# A nanobody against a LITAF domain-containing protein

The target is a LITAF domain-containing protein from Secundilactobacillus pentosiphilus, or possibly one domain of it. Its site consists mostly of β-strands and adjoining loops, offering aromatic rings for packing and polar groups for hydrogen bonding.

Target sequence: MTETKEQQGCPYCHEPFKNLLVEPGIAEYITLTGNIYSLTTEIANFGFTNFPLSYCPCCGRKLGDHD

Starting nanobody: QVQLQESGGGLVQAGGSLRLSCAASGSTSSIALTGWYRQAPGKEREFVAGIFRAGTLSYADSVKGRFTISRDNAKNTVYLQMNSLKPEDTAVYYCAVILFPAGGIYTKSPSNMDYWGQGTQVTVSS

All structures and binding effects here are computed predictions, not measurements. Residues are numbered sequentially along each chain, without an antibody numbering scheme.

Initially, the binder's CDR2 loop lies against target Tyr29, Glu42 and Ala44, CDR3 follows the strand from target Phe46 to Asn50, and CDR1 touches target Phe48. Each trial mutates the template, meaning the best binder so far.

## Trial 1: Thr56→Tyr + Ile98→Met

Problem: In CDR2, Thr56 hydrogen-bonds to target Glu42 and rests against Gly25 and Ala44. In CDR3, Ile98 touches target Phe48. Does Thr56→Tyr + Ile98→Met impair binding?

Solution: Yes, predicted binding is greatly impaired, and no reliable pose emerges. Tyrosine may be too large for threonine's niche, though neither mutation is tested alone.

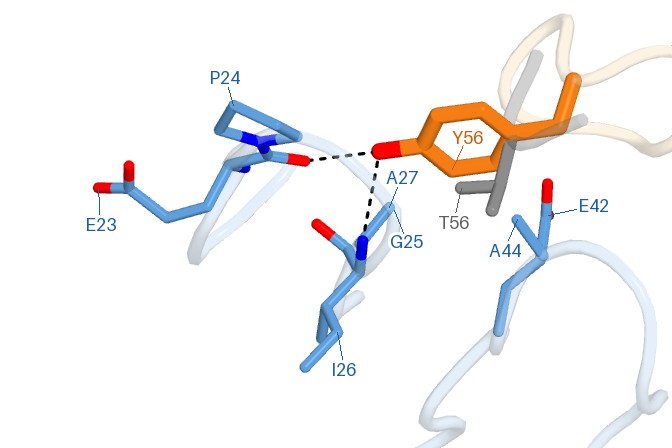
Thr56→Tyr near target Gly25, Glu42 and Ala44, with the old side chain gray, the new one orange and target residues blue. The close-ups each come from a single predicted structure, whose polar contacts are dashed; the text goes by what most predictions agree on, which may be fewer bonds.

## Trial 2: Ile98→Met + Ala102→Tyr

Problem: Ile98 contacts target Phe48, while CDR3's Ala102 only grazes target Ile36, Ser38, Asn50 and Pro52. Does this pair of mutations help or hurt?

Solution: Neither, as modelled, so the template stays. Met98 keeps the Phe48 contact, and Tyr102 reaches target Thr33. Methionine's tolerance here points to Tyr56 as the likelier trouble in trial 1.

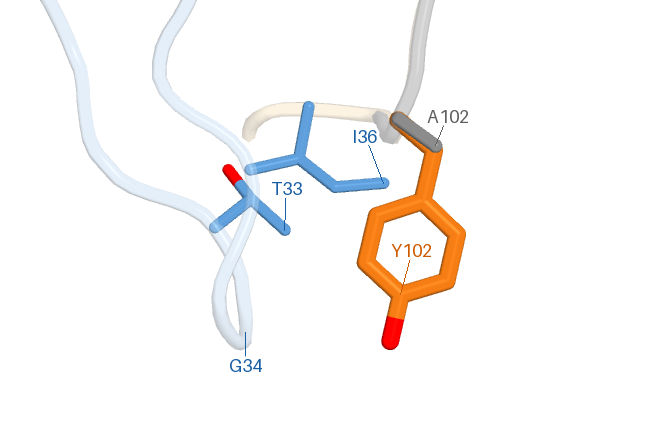
Ala102→Tyr beside target Thr33, Gly34 and Ile36.

## Trial 3: Ala32→Phe + Thr56→Trp

Problem: CDR1's Ala32 touches target Phe48, and Thr56 bonds to target Glu42. Rate these two aromatic replacements: helpful, harmful or neutral?

Solution: Harmful to predicted binding. The variant cannot be placed with confidence. Both original residues are small and already in contact, so crowding is plausible.

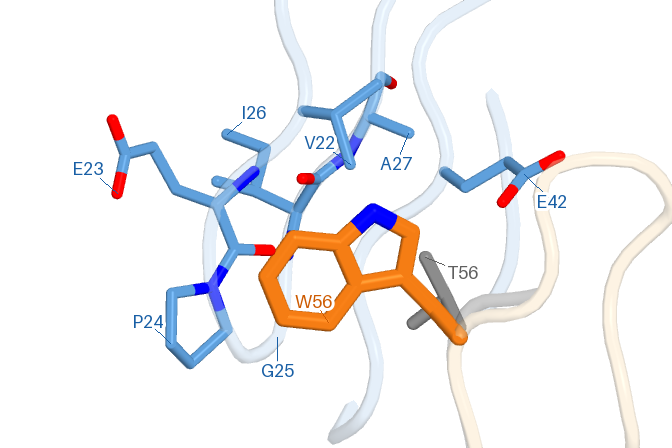
Thr56→Trp laid onto the template's pose, near target Gly25, Ala27 and Glu42.

## Trial 4: Phe52→Arg + Ile98→Thr

Problem: CDR2's Phe52 lies against target Glu42, Gly47 and Phe48, the ring that Ile98 also touches. How do these mutations affect affinity?

Solution: Predicted affinity decreases sharply, with no dependable pose. Making both side chains polar probably strips the hydrophobic cover from target Phe48.

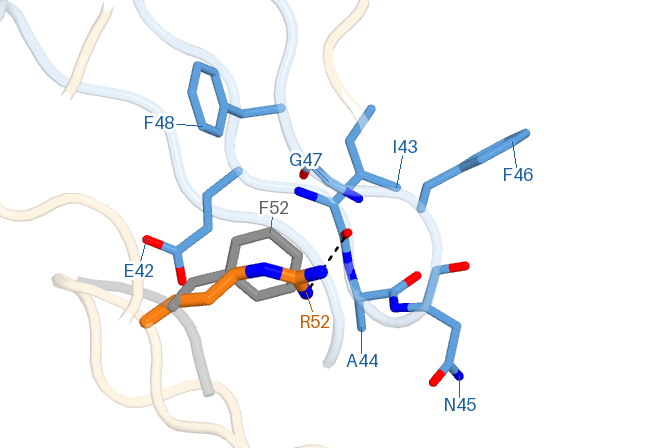
Phe52→Arg beside target Glu42, Gly47 and Phe48.

## Trial 5: Gly55→Tyr + Thr56→Lys

Problem: CDR2's Gly55 skims target Glu42, to which Thr56 hydrogen-bonds. If we make Gly55→Tyr + Thr56→Lys, do we lose affinity?

Solution: Yes, computed affinity falls steeply, and the pose is uncertain. Lysine could in principle pair with glutamate, but fit may matter more than charge here. Losing glycine's flexibility may also contribute.

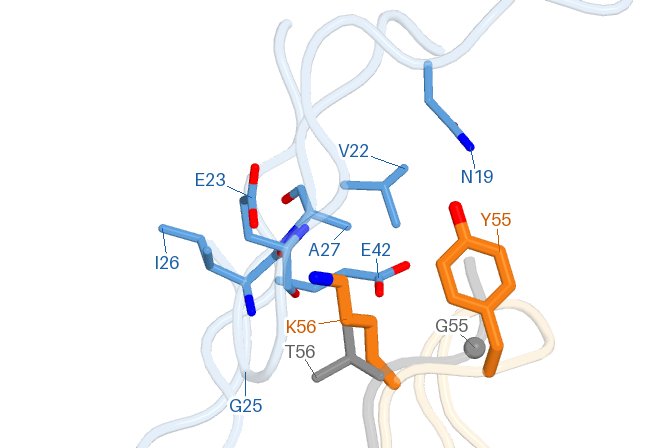
Gly55→Tyr + Thr56→Lys laid onto the template's pose, near target Val22, Gly25 and Glu42.

## Trial 6: Ser58→Leu + Thr107→Ile

Problem: CDR2's Ser58 hydrogen-bonds to the backbone of target Ala44, and CDR3's Thr107 touches target Phe46. Do these hydrophobic replacements impair binding?

Solution: Yes, modelled binding is impaired. Leu58 touches target Ala44 and Asn45 without the bond, and Ile107 adds target Thr49. Target Asn50 loses its bonds to binder Pro101 and Gly104 and pairs with Tyr106 instead. The added packing apparently cannot repay the lost hydroxyl or the CDR3 rearrangement.

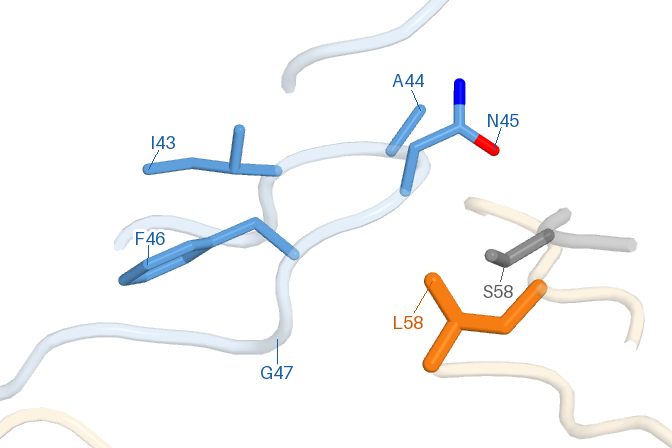
Ser58→Leu beside target Ala44 and Asn45.

## Trial 7: Gly55→Thr + Leu57→Phe

Problem: In CDR2, Gly55 and Leu57 only brush target Glu42 and Ala44, respectively. Does enlarging both help or hurt?

Solution: It hurts in the prediction. The contacts remain marginal and do not explain why, although the loop's shape may depend on glycine.

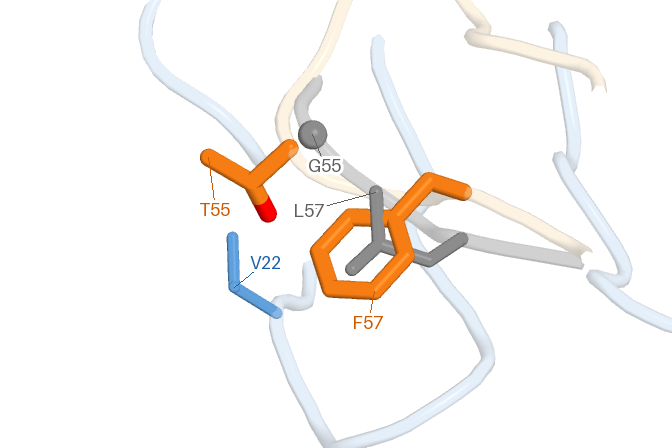
Gly55→Thr + Leu57→Phe with target Val22.

## Trial 8: Leu57→Ile + Gly104→Pro

Problem: Leu57 hardly reaches target Ala44, while CDR3's Gly104 shares a backbone hydrogen bond with target Asn50. Is this pair helpful, harmful or neutral?

Solution: Harmful, as computed. Ile57 stays peripheral, and Pro104 loses the bond, only grazing target Asn50 through Pro52. Proline's rigid ring and missing amide hydrogen may suit this strand pairing poorly.

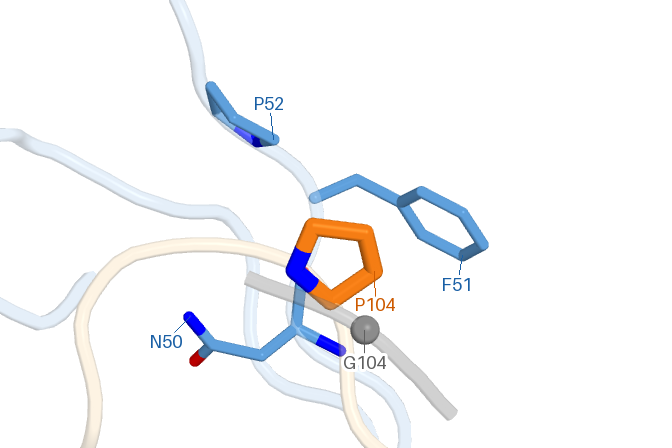
Gly104→Pro beside target Asn50, Phe51 and Pro52.

## Trial 9: Ala54→Tyr + Leu57→Phe

Problem: CDR2's Ala54 touches target Tyr29 and bonds through its backbone to target Glu42. Leu57 skims target Ala44. What do these mutations do to affinity?

Solution: Predicted affinity decreases. Tyr54 keeps the backbone bond but trades Tyr29 for target Asn19, Val22 and Ala27. Phe57 remains marginal, yet it also featured in trial 7's decline, so either mutation could be responsible.

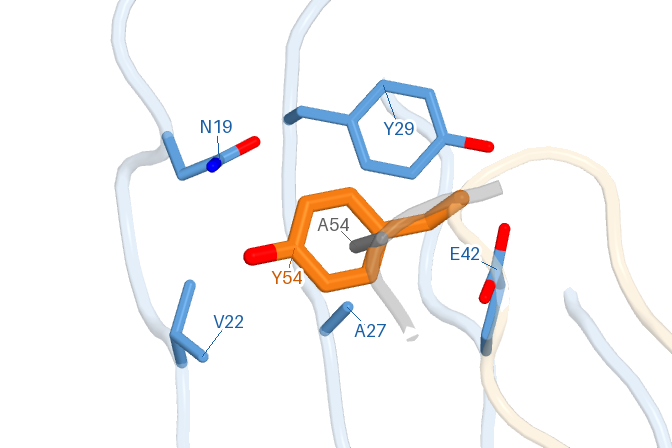
Ala54→Tyr among target Asn19, Val22, Ala27 and Tyr29.

## Trial 10: Arg53→Trp + Gly104→Ser

Problem: CDR2's Arg53 leans on target Tyr29, its backbone bonded to target Glu42. Gly104 pairs with target Asn50. If we mutate both, do we lose affinity?

Solution: No, predicted affinity is about the same, and the template stays. Trp53 preserves both interactions, while Ser104 loses the Asn50 bond. That bond thus seems dispensable, unless tryptophan compensates, and its loss alone may not explain trial 8.

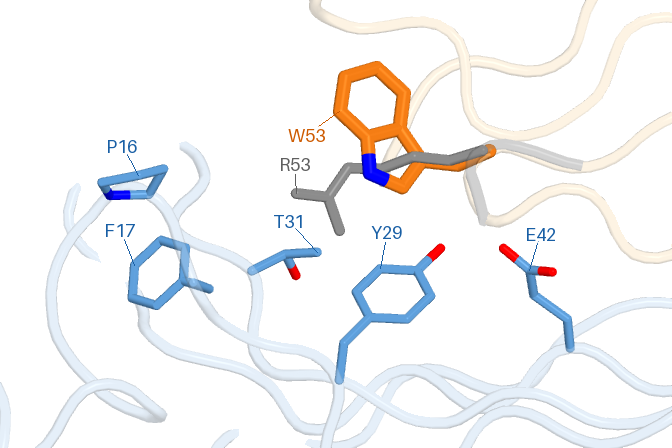
Arg53→Trp near target Tyr29 and Glu42.

## Trial 11: Ala32→Pro + Tyr106→Arg

Problem: Ala32 and CDR3's Tyr106 both contact target Phe48, and Tyr106 also pairs with its backbone. Does Ala32→Pro + Tyr106→Arg impair binding?

Solution: Yes, binding is predicted to weaken. Those contacts survive, although binder Ile105 leaves target Phe51. Arginine may be a poorer partner for the Phe48 ring, or proline may strain CDR1.

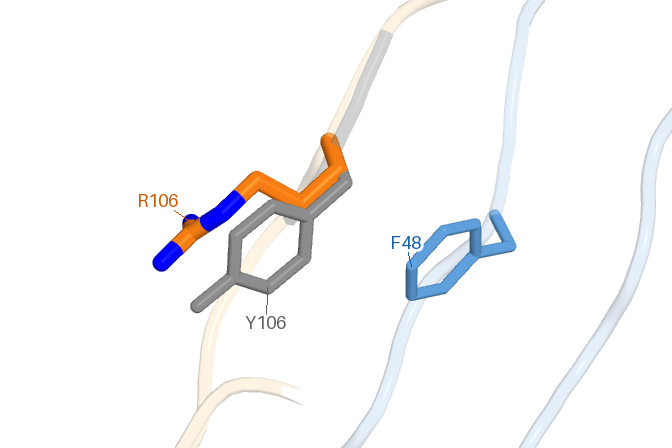
Tyr106→Arg beside target Phe48.

## Trial 12: Ser58→Lys + Phe100→Ile

Problem: Ser58 bonds to target Ala44, and CDR3's Phe100 covers target Tyr29, Thr31 and Thr40. Do these mutations help or hurt?

Solution: They hurt predicted binding and leave no trustworthy pose. Isoleucine may cover the strands less well than a flat ring, and position 58 again loses its small hydroxyl side chain.

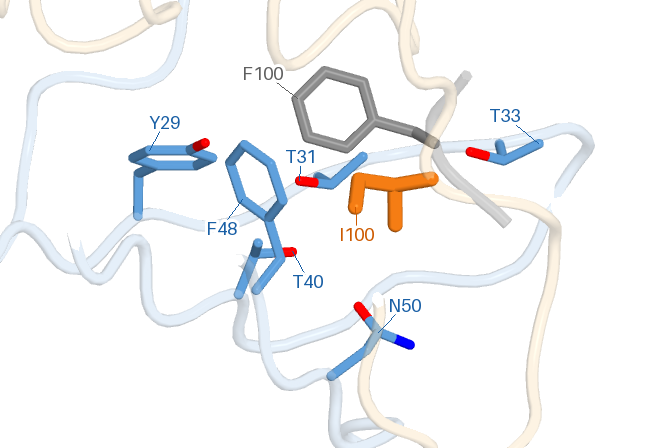
Phe100→Ile near target Tyr29, Thr31 and Thr40.

## Trial 13: Ala54→Arg + Lys108→Phe

Problem: Ala54 touches target Tyr29 and bonds to Glu42. CDR3's Lys108 lies against target Phe46 and bonds to the backbones of Ala44 and Phe46. Rate the pair: helps, hurts or neutral?

Solution: It helps predicted binding, and both mutations enter the template. Arg54 keeps alanine's contacts and adds hydrogen bonds to target Asn19 and the backbones of Pro16 and Phe17. Phe108 gives up lysine's bonds but lies along target Asn45, Phe46 and Gly47. Arginine's long reach and donor-rich tip plausibly suit the loop's carbonyls, though the credit cannot be divided.

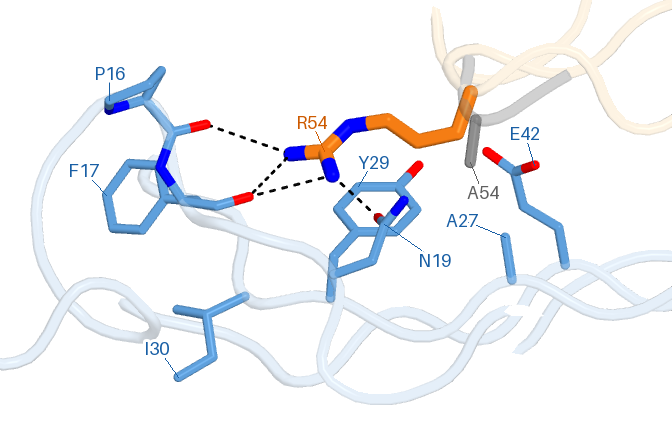
Ala54→Arg with target Pro16, Phe17, Asn19 and Tyr29.

## Trial 14: Arg53→Ile + Arg54→Tyr

Problem: Both arginines contact target Tyr29 and Glu42, and Arg54 also bonds to target Pro16, Phe17 and Asn19. How does replacing them affect affinity?

Solution: Computed affinity drops far below the new template's. Ile53 retains its predecessor's contacts. Tyr54 still bonds to Asn19 and gains packing, but loses Pro16 and Phe17. Those backbone bonds probably matter, as may positive charge near Glu42.

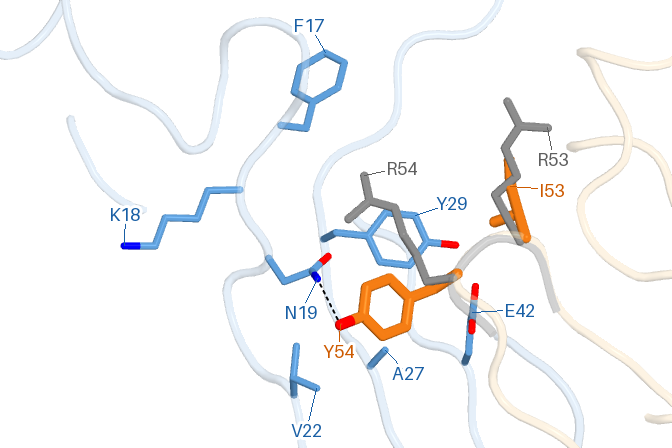
Arg53→Ile + Arg54→Tyr near target Phe17, Asn19, Tyr29 and Glu42.

## Trial 15: Phe52→Lys + Arg54→Asn

Problem: Phe52 meets target Glu42, Gly47 and Phe48, while Arg54 reaches the target loop around Phe17. If we make these mutations, do we lose affinity?

Solution: Yes, expected affinity falls greatly, and no convincing pose remains. Asparagine is probably too short to reach the loop, and lysine, like arginine in trial 4, would bring charge to a hydrophobic contact.

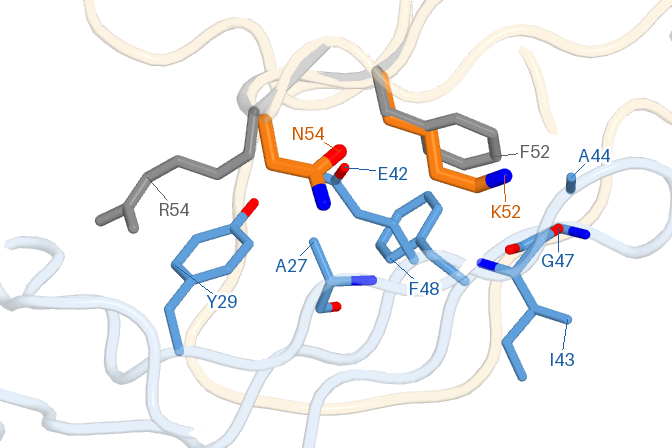
Phe52→Lys + Arg54→Asn laid onto the template's pose, near target Tyr29, Glu42 and Phe48.

## Trial 16: Phe52→Leu + Ala102→Ile

Problem: Phe52 touches target Glu42, Gly47 and Phe48, and Ala102 grazes target Ser38, Asn50 and Pro52. Does Phe52→Leu + Ala102→Ile impair binding?

Solution: No, it improves predicted binding, and both mutations are kept. Leu52 retains Glu42 and Phe48, while Ile102 remains peripheral. Binder Leu33 now reaches target Phe48, Thr107 regains target Phe46, and Phe108 pairs with the Phe46 backbone while leaving Asn45. A smaller hydrophobe at 52 may let neighbouring residues settle closer, though Ile102 could contribute.

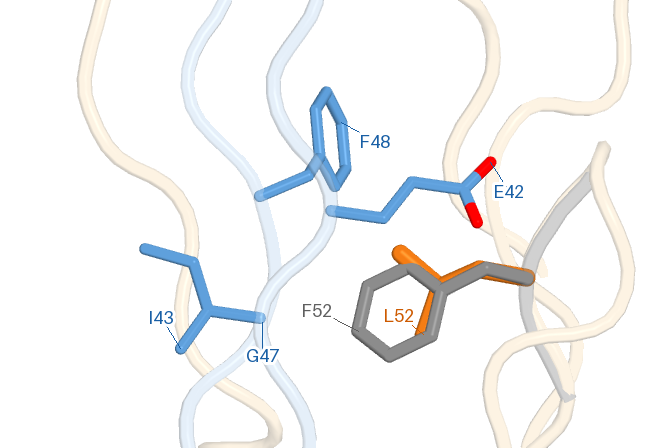
Phe52→Leu beside target Glu42, Gly47 and Phe48.

## What the target wants from a binder

The best design carries Phe52→Leu + Ala54→Arg + Ala102→Ile + Lys108→Phe. It is predicted to bind far better than the start, with moderate confidence in its modelled interface.

Final sequence: QVQLQESGGGLVQAGGSLRLSCAASGSTSSIALTGWYRQAPGKEREFVAGILRRGTLSYADSVKGRFTISRDNAKNTVYLQMNSLKPEDTAVYYCAVILFPIGGIYTFSPSNMDYWGQGTQVTVSS

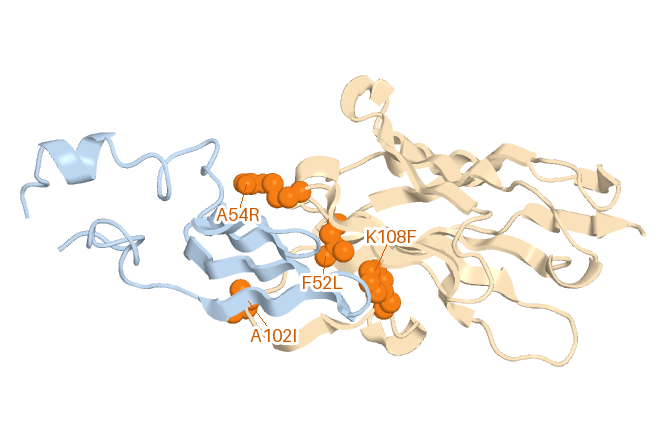
The final complex, with the target pale blue, the binder pale orange and the side chains that differ from the start as orange spheres.

The predictions favor hydrophobic cover for target Phe48, supplied by binder Ala32, Leu33, Leu52, Ile98, Pro101 and Tyr106, together with CDR3 backbone pairing along target Phe46 to Asn50, where Phe108 also packs. In CDR2 they favor a long hydrogen-bond donor, arginine, at 54, and small hydroxyl side chains at 56 and 58, facing target Glu42 and Asn45. Binder position 102 appears to accept larger residues.

They disfavor variants with positive charge at 52, bulk at 55, 56 or 58, tyrosine or asparagine at 54, proline at 104, or replacements of Ala32, Leu57, Phe100 or Tyr106. Because every trial pairs two mutations, each of these single-position preferences remains an inference.